The surface this binder covers is a stretch of helix and loop: greasy side chains sit among acidic ones, with an exposed arginine and a pair of prolines nearby. It belongs to a chorismate mutase from Alphaproteobacteria, an enzyme that helps make aromatic amino acids; the sequence shown may be one domain of it. The binder is an antibody Fv, with a heavy-chain domain (VH) and a light-chain domain (VL). Every structure here is computed, and each binding effect is a structure prediction model's judgment of the variant's interface, not a laboratory measurement.

Target sequence: MTSYKPAQDCNSMAELRLEIDAIDMALVDLLARRAGYIDRAVDLKPTEGLPARIPARVNEVLANVSKRAAESGLDPQLAETLWTELIEWSIQRESDTLGG
Starting Fv, the first template: VH: EVQLQQSGPELVKPGASVKISCKASGYIFTYDDIHWVKQSHGKSLEWVGYTDRVTGHKGYNQKFKSKATLTLDNSSRTAYMELRSLTSEDSAVYYCVRGVDDGDKANYFYWGQGTTLTVSS VL: DIKMTQSPSSMYASLGERVTITCKASQGIYDYLSWFQQKPGKSPKTLIYRASNLADGVPSRFSGSGSGQDYSLTISSLEYEDMGIYYCLQALTDTATFGAGTKLELK

Predicted complex (target, then binder):
């Protein structure tokens, strides 16, 4: 599962759905890893005096993923929507622990 | 390039409400926070609050939390601050301030021209 | 809320003099600090962003420095047009705060 059949080489919906399902599983694994780093941030931010929400960092993350989306051929608006949800979830998770 | 145009001066009676607008123009694909700042005549700047344009998150100075309501209209790139139950203490110049990230600058602040509010009987 | 203590509240300086204005935050703010200049009857203007970066169109005689809790704005050689009020702002948190301002007057 380190390589996926190119979309143009899928010759049926059954083949295509297998590749989409495999990608979705890999995406969930990456999101779980990302959540692990958010949980680690809960431990680190108090030692550095950082709040759960840093307004400038929110803007920076959105700008970074939007730029990467454009470079990769993904609609930047989709990336913005997805990362808005991820960022807000992450801040809420940190705030629930940090009291922020 | 990035320009902030605020609505014109307001003269209003005590007890009324007013809604001040701030429209951004110029290069548009940026991530930004819209801040509002109060300055009474001859006084320091006071931060009122902000809205993150993309996420919709808002932060308020506690002093203004019952006075001001911040809203956005993303389709027109216009931010609004509504001030309610006006008194003479609300007479001031109000600035909108846009903190942007455009790839070269991080958290770079652009200032509007100010809107003068006079609350008088 | 993060308190910003700006010093001095006012000062007199001569043309050509080196001027330093300071802001101290009640906690570390990780360079999320801006400096602004306001001339009478005008909107504030950004001088410095992220503690040390010079804003567009600002003369090179202006510089920002500092880290942690302690930040400074320096004018290397004062000019007449530099008279006005200077403010710092922290925006680390979602409740940003200004310093009280420094009025800079010609001696």
């Amino acid at each position: 599962m380190t390589s996926y059949k190119p979309a143009q080489d899928c010759n049926s919906m059954a083949e295509l759905r297998l590749e989409i399902d495999a990608i979705d599983m890999a995406l969930v694994d990456l999101l779980a890893r990302r959540a692990g780093y958010i949980d680690r941030a809960v431990d680190l931010k108090p030692t550095e005096g950082l709040p759960a929400r840093i307004p400038a960092r929110v803007n920076e993350v959105l700008a970074n993923v939007s730029k990467r989306a454009a470079e990769s051929g993904l609609d930047p608006q989709l990336a913005e929507t997805l990362w808005t949800e991820l960022i807000e979830w992450s801040i809420q998770r940190e705030s629930d622990t940090l009291g922020g | 390039e990035v320009q902030l145009q605020q609505s014109g001066p307001e003269l209003v009676k005590p007890g009324a409400s007013v809604k001040i607008s701030c429209k951004a123009s110029g290069y548009i694909f940026t991530y930004d926070d819209i801040h509002w700042v109060k300055q009474s005549h001859g006084k320091s700047l006071e931060w009122v609050g902000y809205t993150d344009r993309v996420t919709g998150h808002k932060g308020y100075n506690q002093k203004f939390k019952s006075k001001a309501t911040l809203t956005l209209d993303n389709s027109s790139r216009t931010a609004y601050m509504e001030l309610r139950s006006l008194t003479s203490e609300d007479s001031a110049v109000y600035y909108c301030v846009r903190g942007v990230d455009d790839g070269d600058k991080a958290n770079y602040f652009y200032w509007g021209q100010g809107t003068t509010l006079t609350v008088s009987s | 809320d993060i308190k910003m203590t700006q010093s001095p509240s006012s000062m007199y300086a001569s043309l050509g003099e080196r001027v330093t204005i300071t802001c101290k935050a009640s906690q570390g703010i990780y360079d999320y600090l801006s400096w602004f200049q306001q001339k009478p009857g005008k909107s504030p203007k950004t001088l410095i962003y992220r503690a040390s970066n010079l804003a567009d169109g600002v003369p090179s005689r202006f510089s920002g420095s500092g880290s942690g809790q302690d930040y400074s704005l320096t004018i290397s050689s004062l000019e007449y047009e530099d008279m006005g009020i200077y403010y710092c702002l922290q925006a680390l948190t979602d409740t940003a705060t200004f310093g009280a301002g420094t009025k800079l007057e010609l001696k």

Numbering runs sequentially along each chain. In the starting model, VH lies mostly over the target's helices. VH Tyr31 is its broadest contact, resting against target Asn59, Leu62, Ala63, Ser66 and Glu80, with hydrogen bonds to Ser66 and Glu80. VH Tyr50 sits against target Pro55. VL covers mainly the loop: VL Tyr30 meets target Glu48 and Leu50, VL Tyr32 meets Ile54 and Ala56, and VL Asp94 lies against Arg53. Each variant below is compared with the current template, which changes only when a variant has a positive predicted effect.

What happens if VH changes phenylalanine 29 to histidine while VL changes tyrosine 30 to tryptophan?

Prediction: the effect is neutral, and the template stays as it is. VH residue 29 has no lasting target contact before or after. VL Trp30 keeps what Tyr30 had, a hydrogen bond to the backbone of target Glu48 and contact with Glu48 and Leu50. One large aromatic replaces another, which probably explains the small difference.

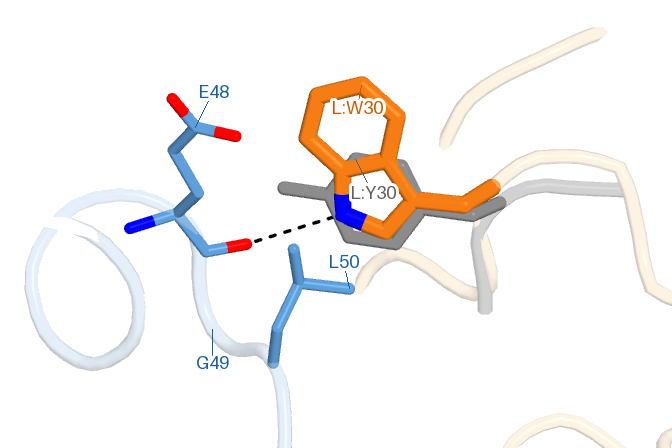
VL tyrosine 30 to tryptophan near target Glu48, Gly49 and Leu50, with the old side chain gray, the new one orange and the target blue. The close-ups each come from a single predicted structure, whose polar contacts are dashed; the text goes by what most predictions agree on, which may be fewer bonds.

How does the template respond to aspartate 101 to glutamine in VH, paired with tyrosine 32 to leucine in VL?

Prediction: the effect is strongly negative, so the template is kept. VH Asp101 only grazes target Asn59, Glu60 and Ala63, while VL Tyr32 rests against Ile54 and Ala56. The model cannot place either replacement reliably. Leucine lacks tyrosine's aromatic ring, a possible reason, but this pair alone cannot divide the blame.

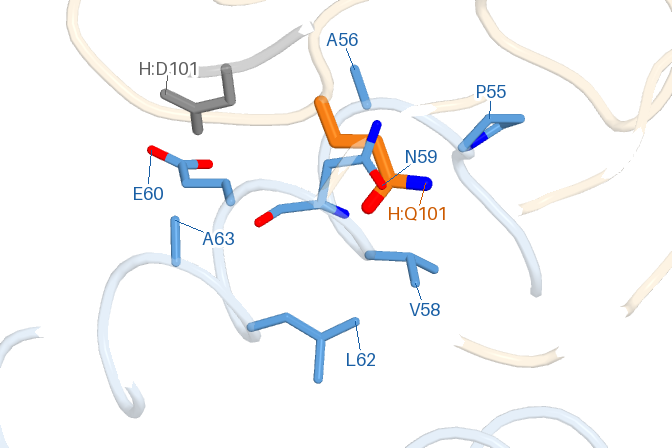
VH aspartate 101 to glutamine, laid onto the earlier design's pose, near target Pro55, Ala56, Val58, Asn59, Glu60, Leu62 and Ala63.

And if VH aspartate 101 to leucine is the only substitution?

Prediction: negative, though less severely, and the template holds. The aspartate it replaces has only light contact with target Asn59, Glu60 and Ala63, and the leucine has no dependable position. Leucine removes both charge and polarity, but contacts this slight don't really explain the loss.

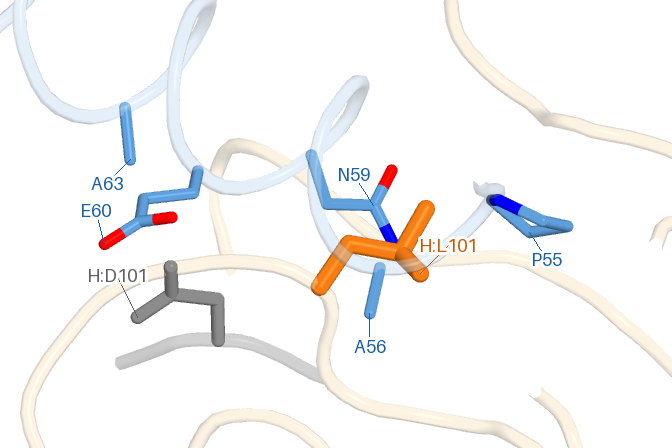
VH aspartate 101 to leucine, laid onto the earlier design's pose, near target Pro55, Ala56, Asn59, Glu60 and Ala63.

What do three substitutions do together: asparagine 107 to phenylalanine in VH, with tyrosine 32 to leucine and aspartate 94 to asparagine in VL?

Prediction: a strongly negative effect; the template does not change. In the template, VH Asn107 touches target Ala56, VL Tyr32 covers Ile54 and Ala56, and VL Asp94 lies against Arg53. None of the new side chains is placed with confidence. Asparagine gives up the negative charge that suits an arginine, which may contribute, but the three effects cannot be separated.

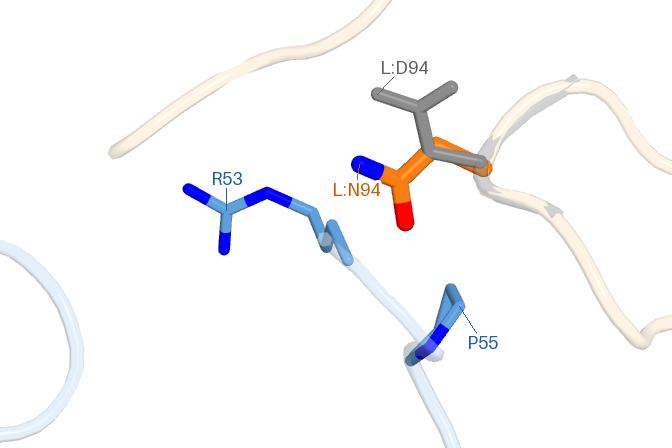
VL aspartate 94 to asparagine, laid onto the earlier design's pose, near target Arg53 and Pro55.

What if VH tyrosine 50 becomes aspartate?

Prediction: this single substitution has a strongly negative effect, and the template stays. Tyr50 rests against target Pro55; the model finds no trustworthy position for Asp50. The likely reason is that a small, charged side chain is a poor substitute for an aromatic ring beside a proline.

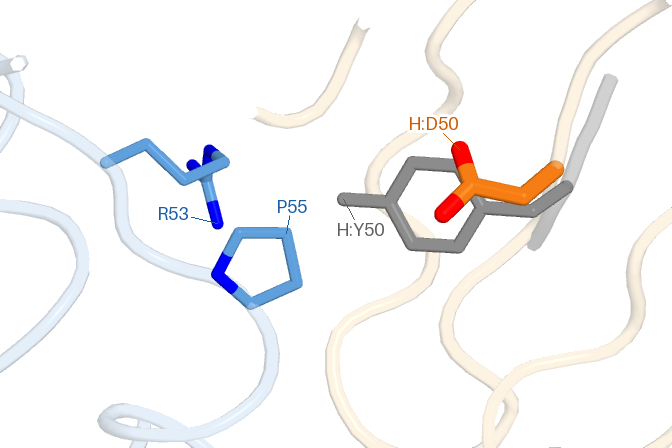
VH tyrosine 50 to aspartate near target Arg53 and Pro55.

What follows from isoleucine 28 to threonine and aspartate 33 to asparagine in VH, combined with tyrosine 30 to histidine in VL?

Prediction: the effect is positive, and this variant becomes the template. VH residue 28 has no lasting contact in either form. VH Asp33 merely brushes target Pro55 and Asn59, whereas Asn33 forms a hydrogen bond to the backbone of Pro55. VL His30 keeps Tyr30's contacts with Glu48 and Leu50, including the backbone hydrogen bond. The unchanged VH Asp101 also settles against Ala56. The new bond at Asn33 is a plausible source of the gain, but no variant isolates it.

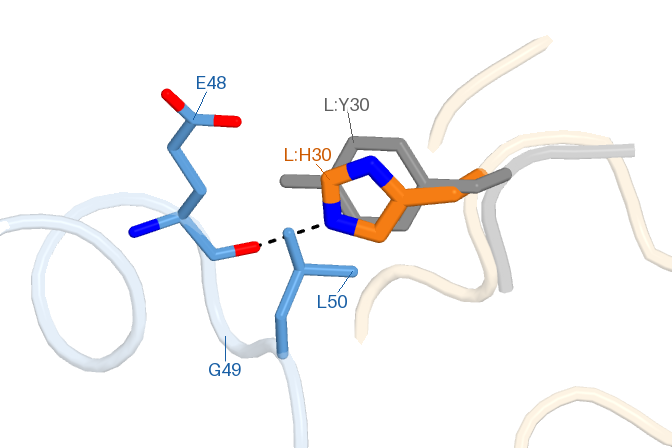
VL tyrosine 30 to histidine near target Glu48, Gly49 and Leu50.

Does it matter if VH glycine 99 and VL alanine 91 both become serine?

Prediction: it does, with a positive effect, and the template now carries both serines. The contacts don't show why. VH Gly99 has a glancing contact with target Asn59 that Ser99 does not keep, and VL residue 91 stays at the edge of Pro55 in either form. Nor can the gain be assigned to one serine or the other.

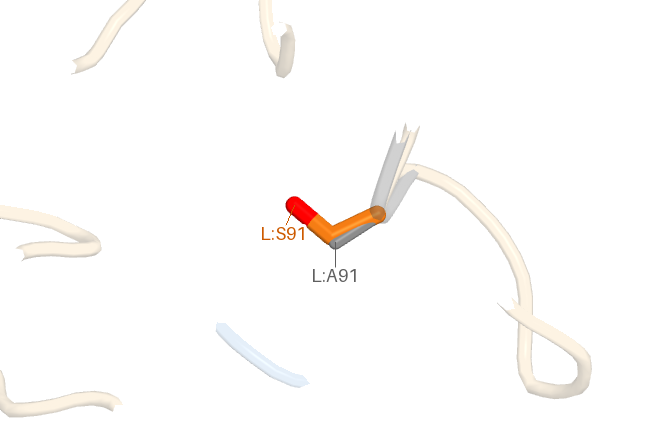
VL alanine 91 to serine, with no target residue close enough to be drawn.

What becomes of the interface when VH takes tyrosine 31 to phenylalanine, histidine 57 to tyrosine and asparagine 107 to glycine?

Prediction: no real change, so the template remains. Phe31 still covers the five target residues Tyr31 did but loses the hydrogen bonds to Ser66 and Glu80. Tyr57 stays against Arg53 without His57's hydrogen bond, Gly107 gives up Ala56, and the unchanged VH Val54 loses contact with Glu80. Retained aromatic packing at residue 31 may soften these losses, though opposing effects could also cancel out.

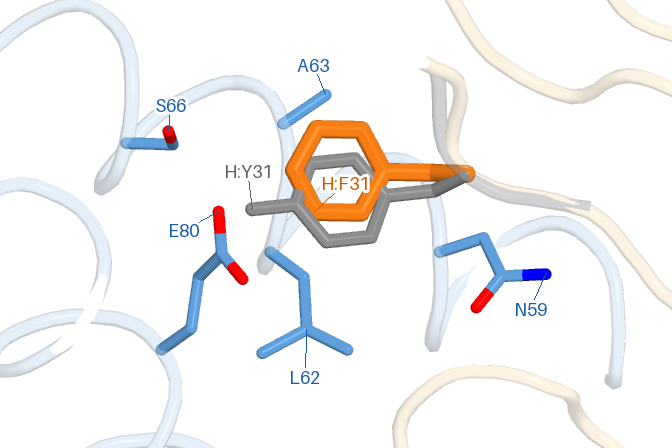
VH tyrosine 31 to phenylalanine near target Asn59, Leu62, Ala63, Ser66 and Glu80.

What if the same VH tyrosine 31 to phenylalanine is joined by aspartate 101 to phenylalanine in VH and glycine 28 to alanine in VL?

Prediction: neutral again, with the template unchanged. Phe31 repeats its pattern, keeping the packing and losing the hydrogen bonds. VH Asp101 rests against target Asn59, while Phe101 shifts to Glu60 and Ala63. VL residue 28 still just reaches Gly49. Elsewhere, VH Asp32 loses its backbone hydrogen bond to Asn59, and VH Val54 loses Glu80. Phe101's new contacts may offset some of this, but the combination leaves that open.

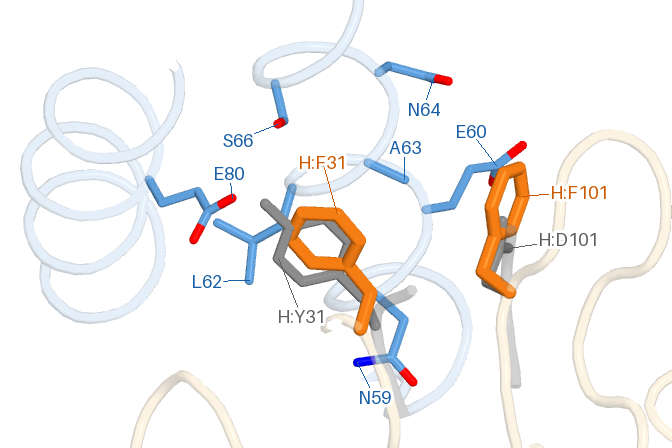
VH tyrosine 31 to phenylalanine and aspartate 101 to phenylalanine near target Asn59, Glu60, Leu62, Ala63, Asn64, Ser66 and Glu80.

How does VL tyrosine 32 to histidine fare on its own?

Prediction: the effect is strongly negative, and the template is retained. Tyr32 sits firmly against target Ile54 and Ala56; His32 hardly reaches them. VH Val54 also loses Glu80, and VH Asn107 loses Ala56. Histidine is smaller and more polar than tyrosine, which probably makes it a weaker partner for these two nonpolar residues.

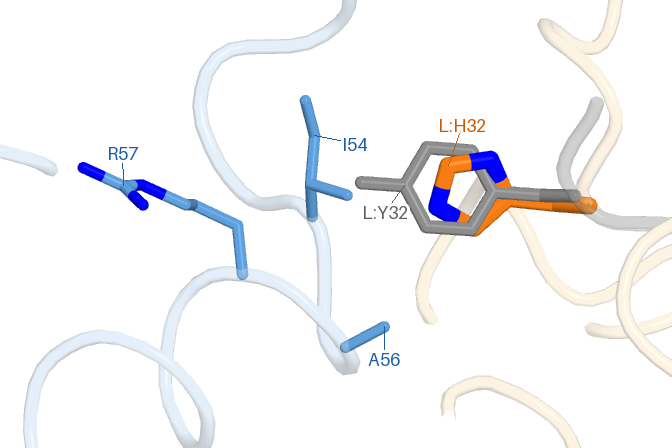
VL tyrosine 32 to histidine near target Ile54, Ala56 and Arg57.

What does VH aspartate 52 to asparagine do?

Prediction: it has a positive effect, and Asn52 joins the template. Asp52 only skims target Val58 and Asn59, while Asn52 forms a hydrogen bond to Asn59. VH Asp101, itself unchanged, gains a hydrogen bond to the same residue. Since this is the only substitution, the gain belongs to it; swapping a charged side chain for a neutral polar one probably suits the polar Asn59.

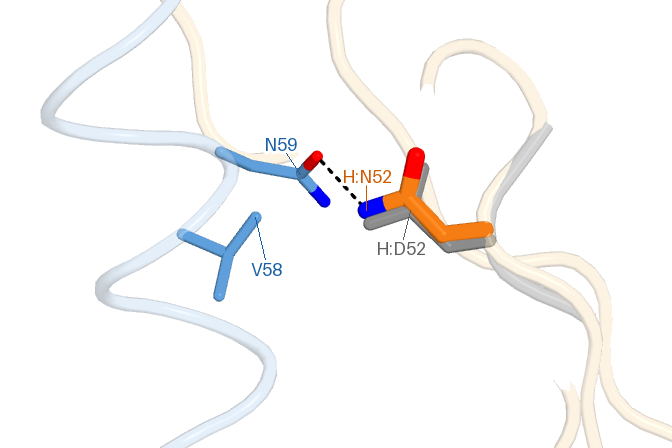
VH aspartate 52 to asparagine near target Val58 and Asn59.

Next, what if VH carries tyrosine 31 to histidine and glycine 103 to proline, with alanine 96 to serine in VL?

Prediction: about neutral, and the template is not replaced. His31 keeps contact with target Asn59, Leu62, Ala63 and Glu80, and its hydrogen bond to Glu80, but loses Ser66. Pro103 newly touches Ala63, VL residue 96 stays clear of the target, and VH Asn33 loses its hydrogen bond to the Pro55 backbone. Histidine's aromatic ring may preserve enough of tyrosine's role, though three substitutions are in play.

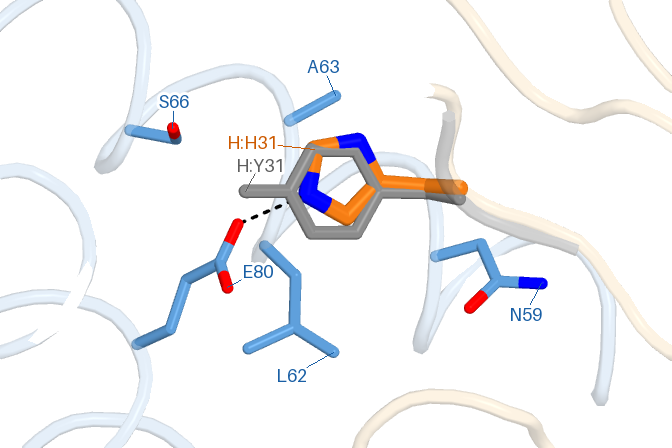
VH tyrosine 31 to histidine, from the variant with VH proline 103 and VL serine 96, near target Asn59, Leu62, Ala63, Ser66 and Glu80.

What if VH tyrosine 31 to histidine instead comes with two VL substitutions, alanine 55 to glycine and threonine 95 to isoleucine?

Prediction: the effect is once more close to nil, and the template stands. Neither VL position has a lasting target contact in either form. His31 again keeps most of Tyr31's contacts, including the hydrogen bond to Glu80, without Ser66. The Asn33 bond to the Pro55 backbone is again absent.

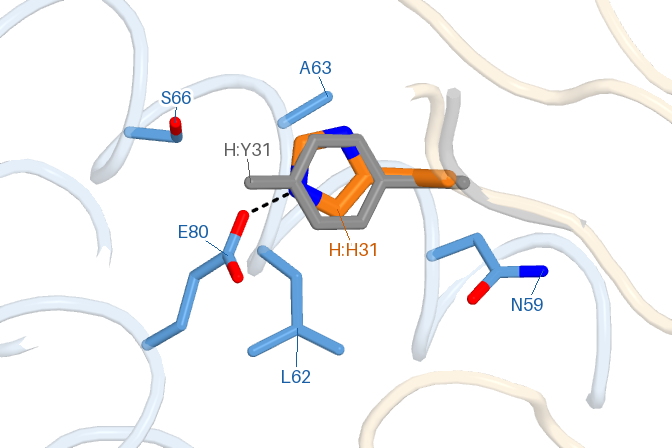
VH tyrosine 31 to histidine, from the variant with VL glycine 55 and isoleucine 95, near target Asn59, Leu62, Ala63, Ser66 and Glu80.

What happens when VH asparagine 52 changes to histidine?

Prediction: a negative effect, so the template keeps Asn52. On contacts alone this is unexpected: His52 still hydrogen-bonds to target Asn59 and adds contact with Val58. The contacts therefore don't explain the loss.

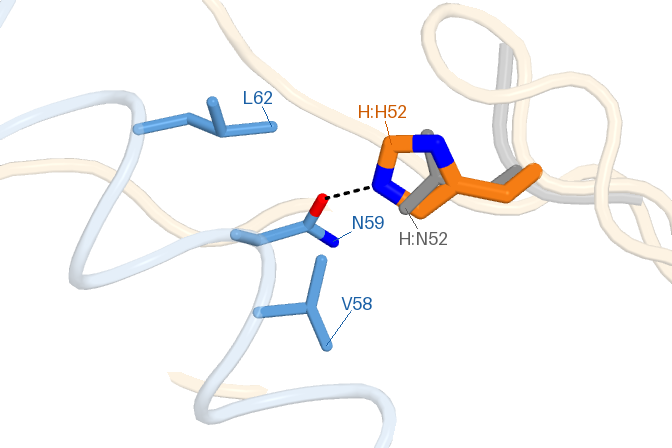
VH asparagine 52 to histidine near target Val58, Asn59 and Leu62.

What if tyrosine 31 to proline and asparagine 107 to arginine in VH meet aspartate 94 to asparagine in VL?

Prediction: strongly negative, and the template is untouched. Pro31 keeps only target Leu62 and Ala63, losing Asn59, Ser66, Glu80 and both hydrogen bonds. Arg107 still rests against Ala56. VL Asn94 has only slight contact with Arg53 and Pro55, where Asp94 lay firmly against Arg53. Proline's lack of an aromatic ring is a likely factor, but the shares remain unknown.

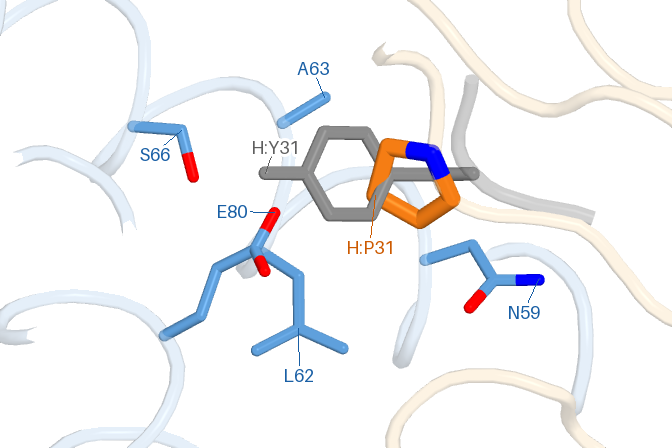
VH tyrosine 31 to proline near target Asn59, Leu62, Ala63, Ser66 and Glu80.

How much depends on VL residue 30 if histidine 30 becomes serine?

Prediction: very little, since the effect is neutral, and the template keeps His30. That histidine contacts target Glu48 and Leu50 and hydrogen-bonds to the Glu48 backbone. Ser30, much smaller, merely brushes both residues. Those contacts seem to add little to the predicted binding.

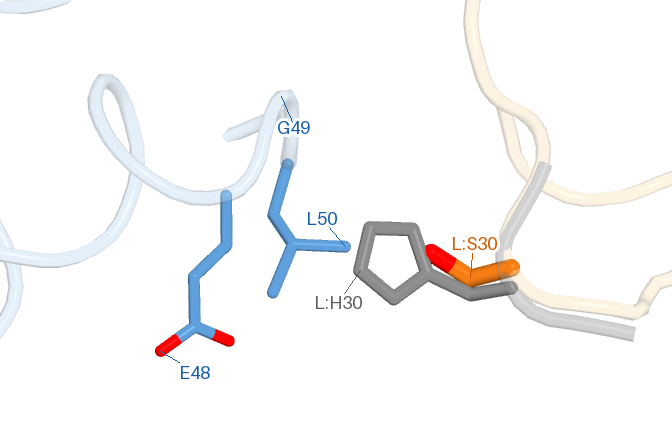
VL histidine 30 to serine near target Glu48, Gly49 and Leu50.

What does VH tyrosine 31 to leucine do by itself?

Prediction: the effect is negative, and the template keeps its tyrosine. Leu31 holds on to target Leu62 and Ala63 but loses Asn59, Ser66, Glu80 and both hydrogen bonds. Leucine is nonpolar like much of this patch, but it has no aromatic ring, which may be what costs it the wider contact.

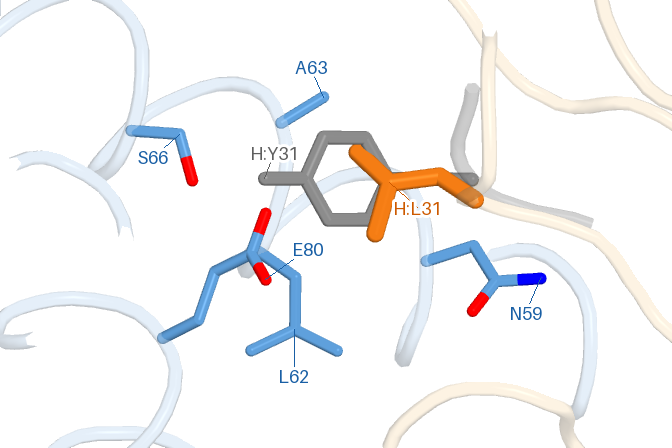
VH tyrosine 31 to leucine near target Asn59, Leu62, Ala63, Ser66 and Glu80.

And VH tyrosine 31 to histidine, with nothing else altered?

Prediction: neutral, leaving the template in place. His31 keeps target Asn59, Leu62, Ala63 and Glu80, with the hydrogen bond to Glu80, and gives up Ser66. An aromatic ring that can also hydrogen-bond appears to be a fair stand-in for tyrosine here.

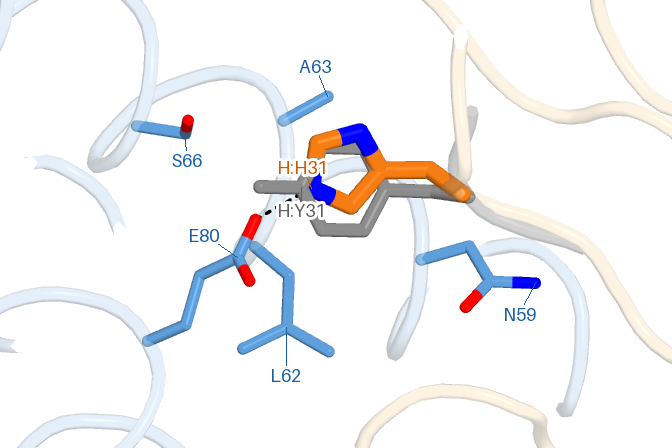
VH tyrosine 31 to histidine as a single substitution near target Asn59, Leu62, Ala63, Ser66 and Glu80.

The overall best is therefore the template completed by VH aspartate 52 to asparagine. It also carries Thr28, Asn33 and Ser99 in VH, and His30 and Ser91 in VL. Against the starting Fv, its predicted effect is strongly positive, and the model is moderately confident in the interface.

Final Fv: VH: EVQLQQSGPELVKPGASVKISCKASGYTFTYDNIHWVKQSHGKSLEWVGYTNRVTGHKGYNQKFKSKATLTLDNSSRTAYMELRSLTSEDSAVYYCVRSVDDGDKANYFYWGQGTTLTVSS VL: DIKMTQSPSSMYASLGERVTITCKASQGIHDYLSWFQQKPGKSPKTLIYRASNLADGVPSRFSGSGSGQDYSLTISSLEYEDMGIYYCLQSLTDTATFGAGTKLELK

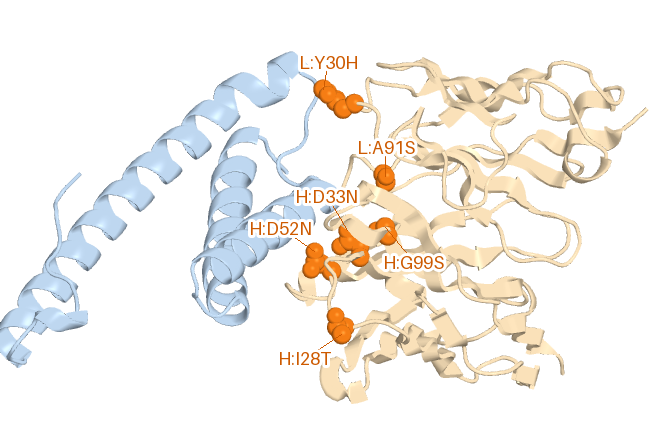
The whole final complex, with the target pale blue, the binder pale orange, and the side chains that differ from the start as orange spheres.

What, then, does this target ask of a binder? The predictions favor an aromatic side chain at VH 31, over target Leu62 and Ala63 and reaching Glu80. Tyrosine and histidine serve about equally, phenylalanine is tolerated alongside other substitutions, and leucine is worse. Proline appears only in a strongly negative combination. They also favor tyrosine at VL 32, against Ile54 and Ala56, where histidine alone is strongly negative and leucine appears only in strongly negative combinations. At VH 50, beside Pro55, tyrosine is favored and aspartate is best avoided.

Near target Asn59, the predictions favor asparagine at VH 52 over both aspartate and histidine. Asparagine at VH 33 is promising for its bond to the Pro55 backbone, but it arrived with other substitutions. So did the serines at VH 99 and VL 91, whose benefit the contacts leave unexplained. At VH 101, aspartate is the safer choice: leucine alone is negative, though phenylalanine is tolerated in one combination.

VL 30 is forgiving, since replacing histidine with serine changes little. Keeping aspartate at VL 94, opposite Arg53, is sensible on charge, but asparagine was tried there only in strongly negative combinations, so its own effect is unresolved. Overall, the predictions favor aromatic rings over the nonpolar patches and a neutral amide beside Asn59.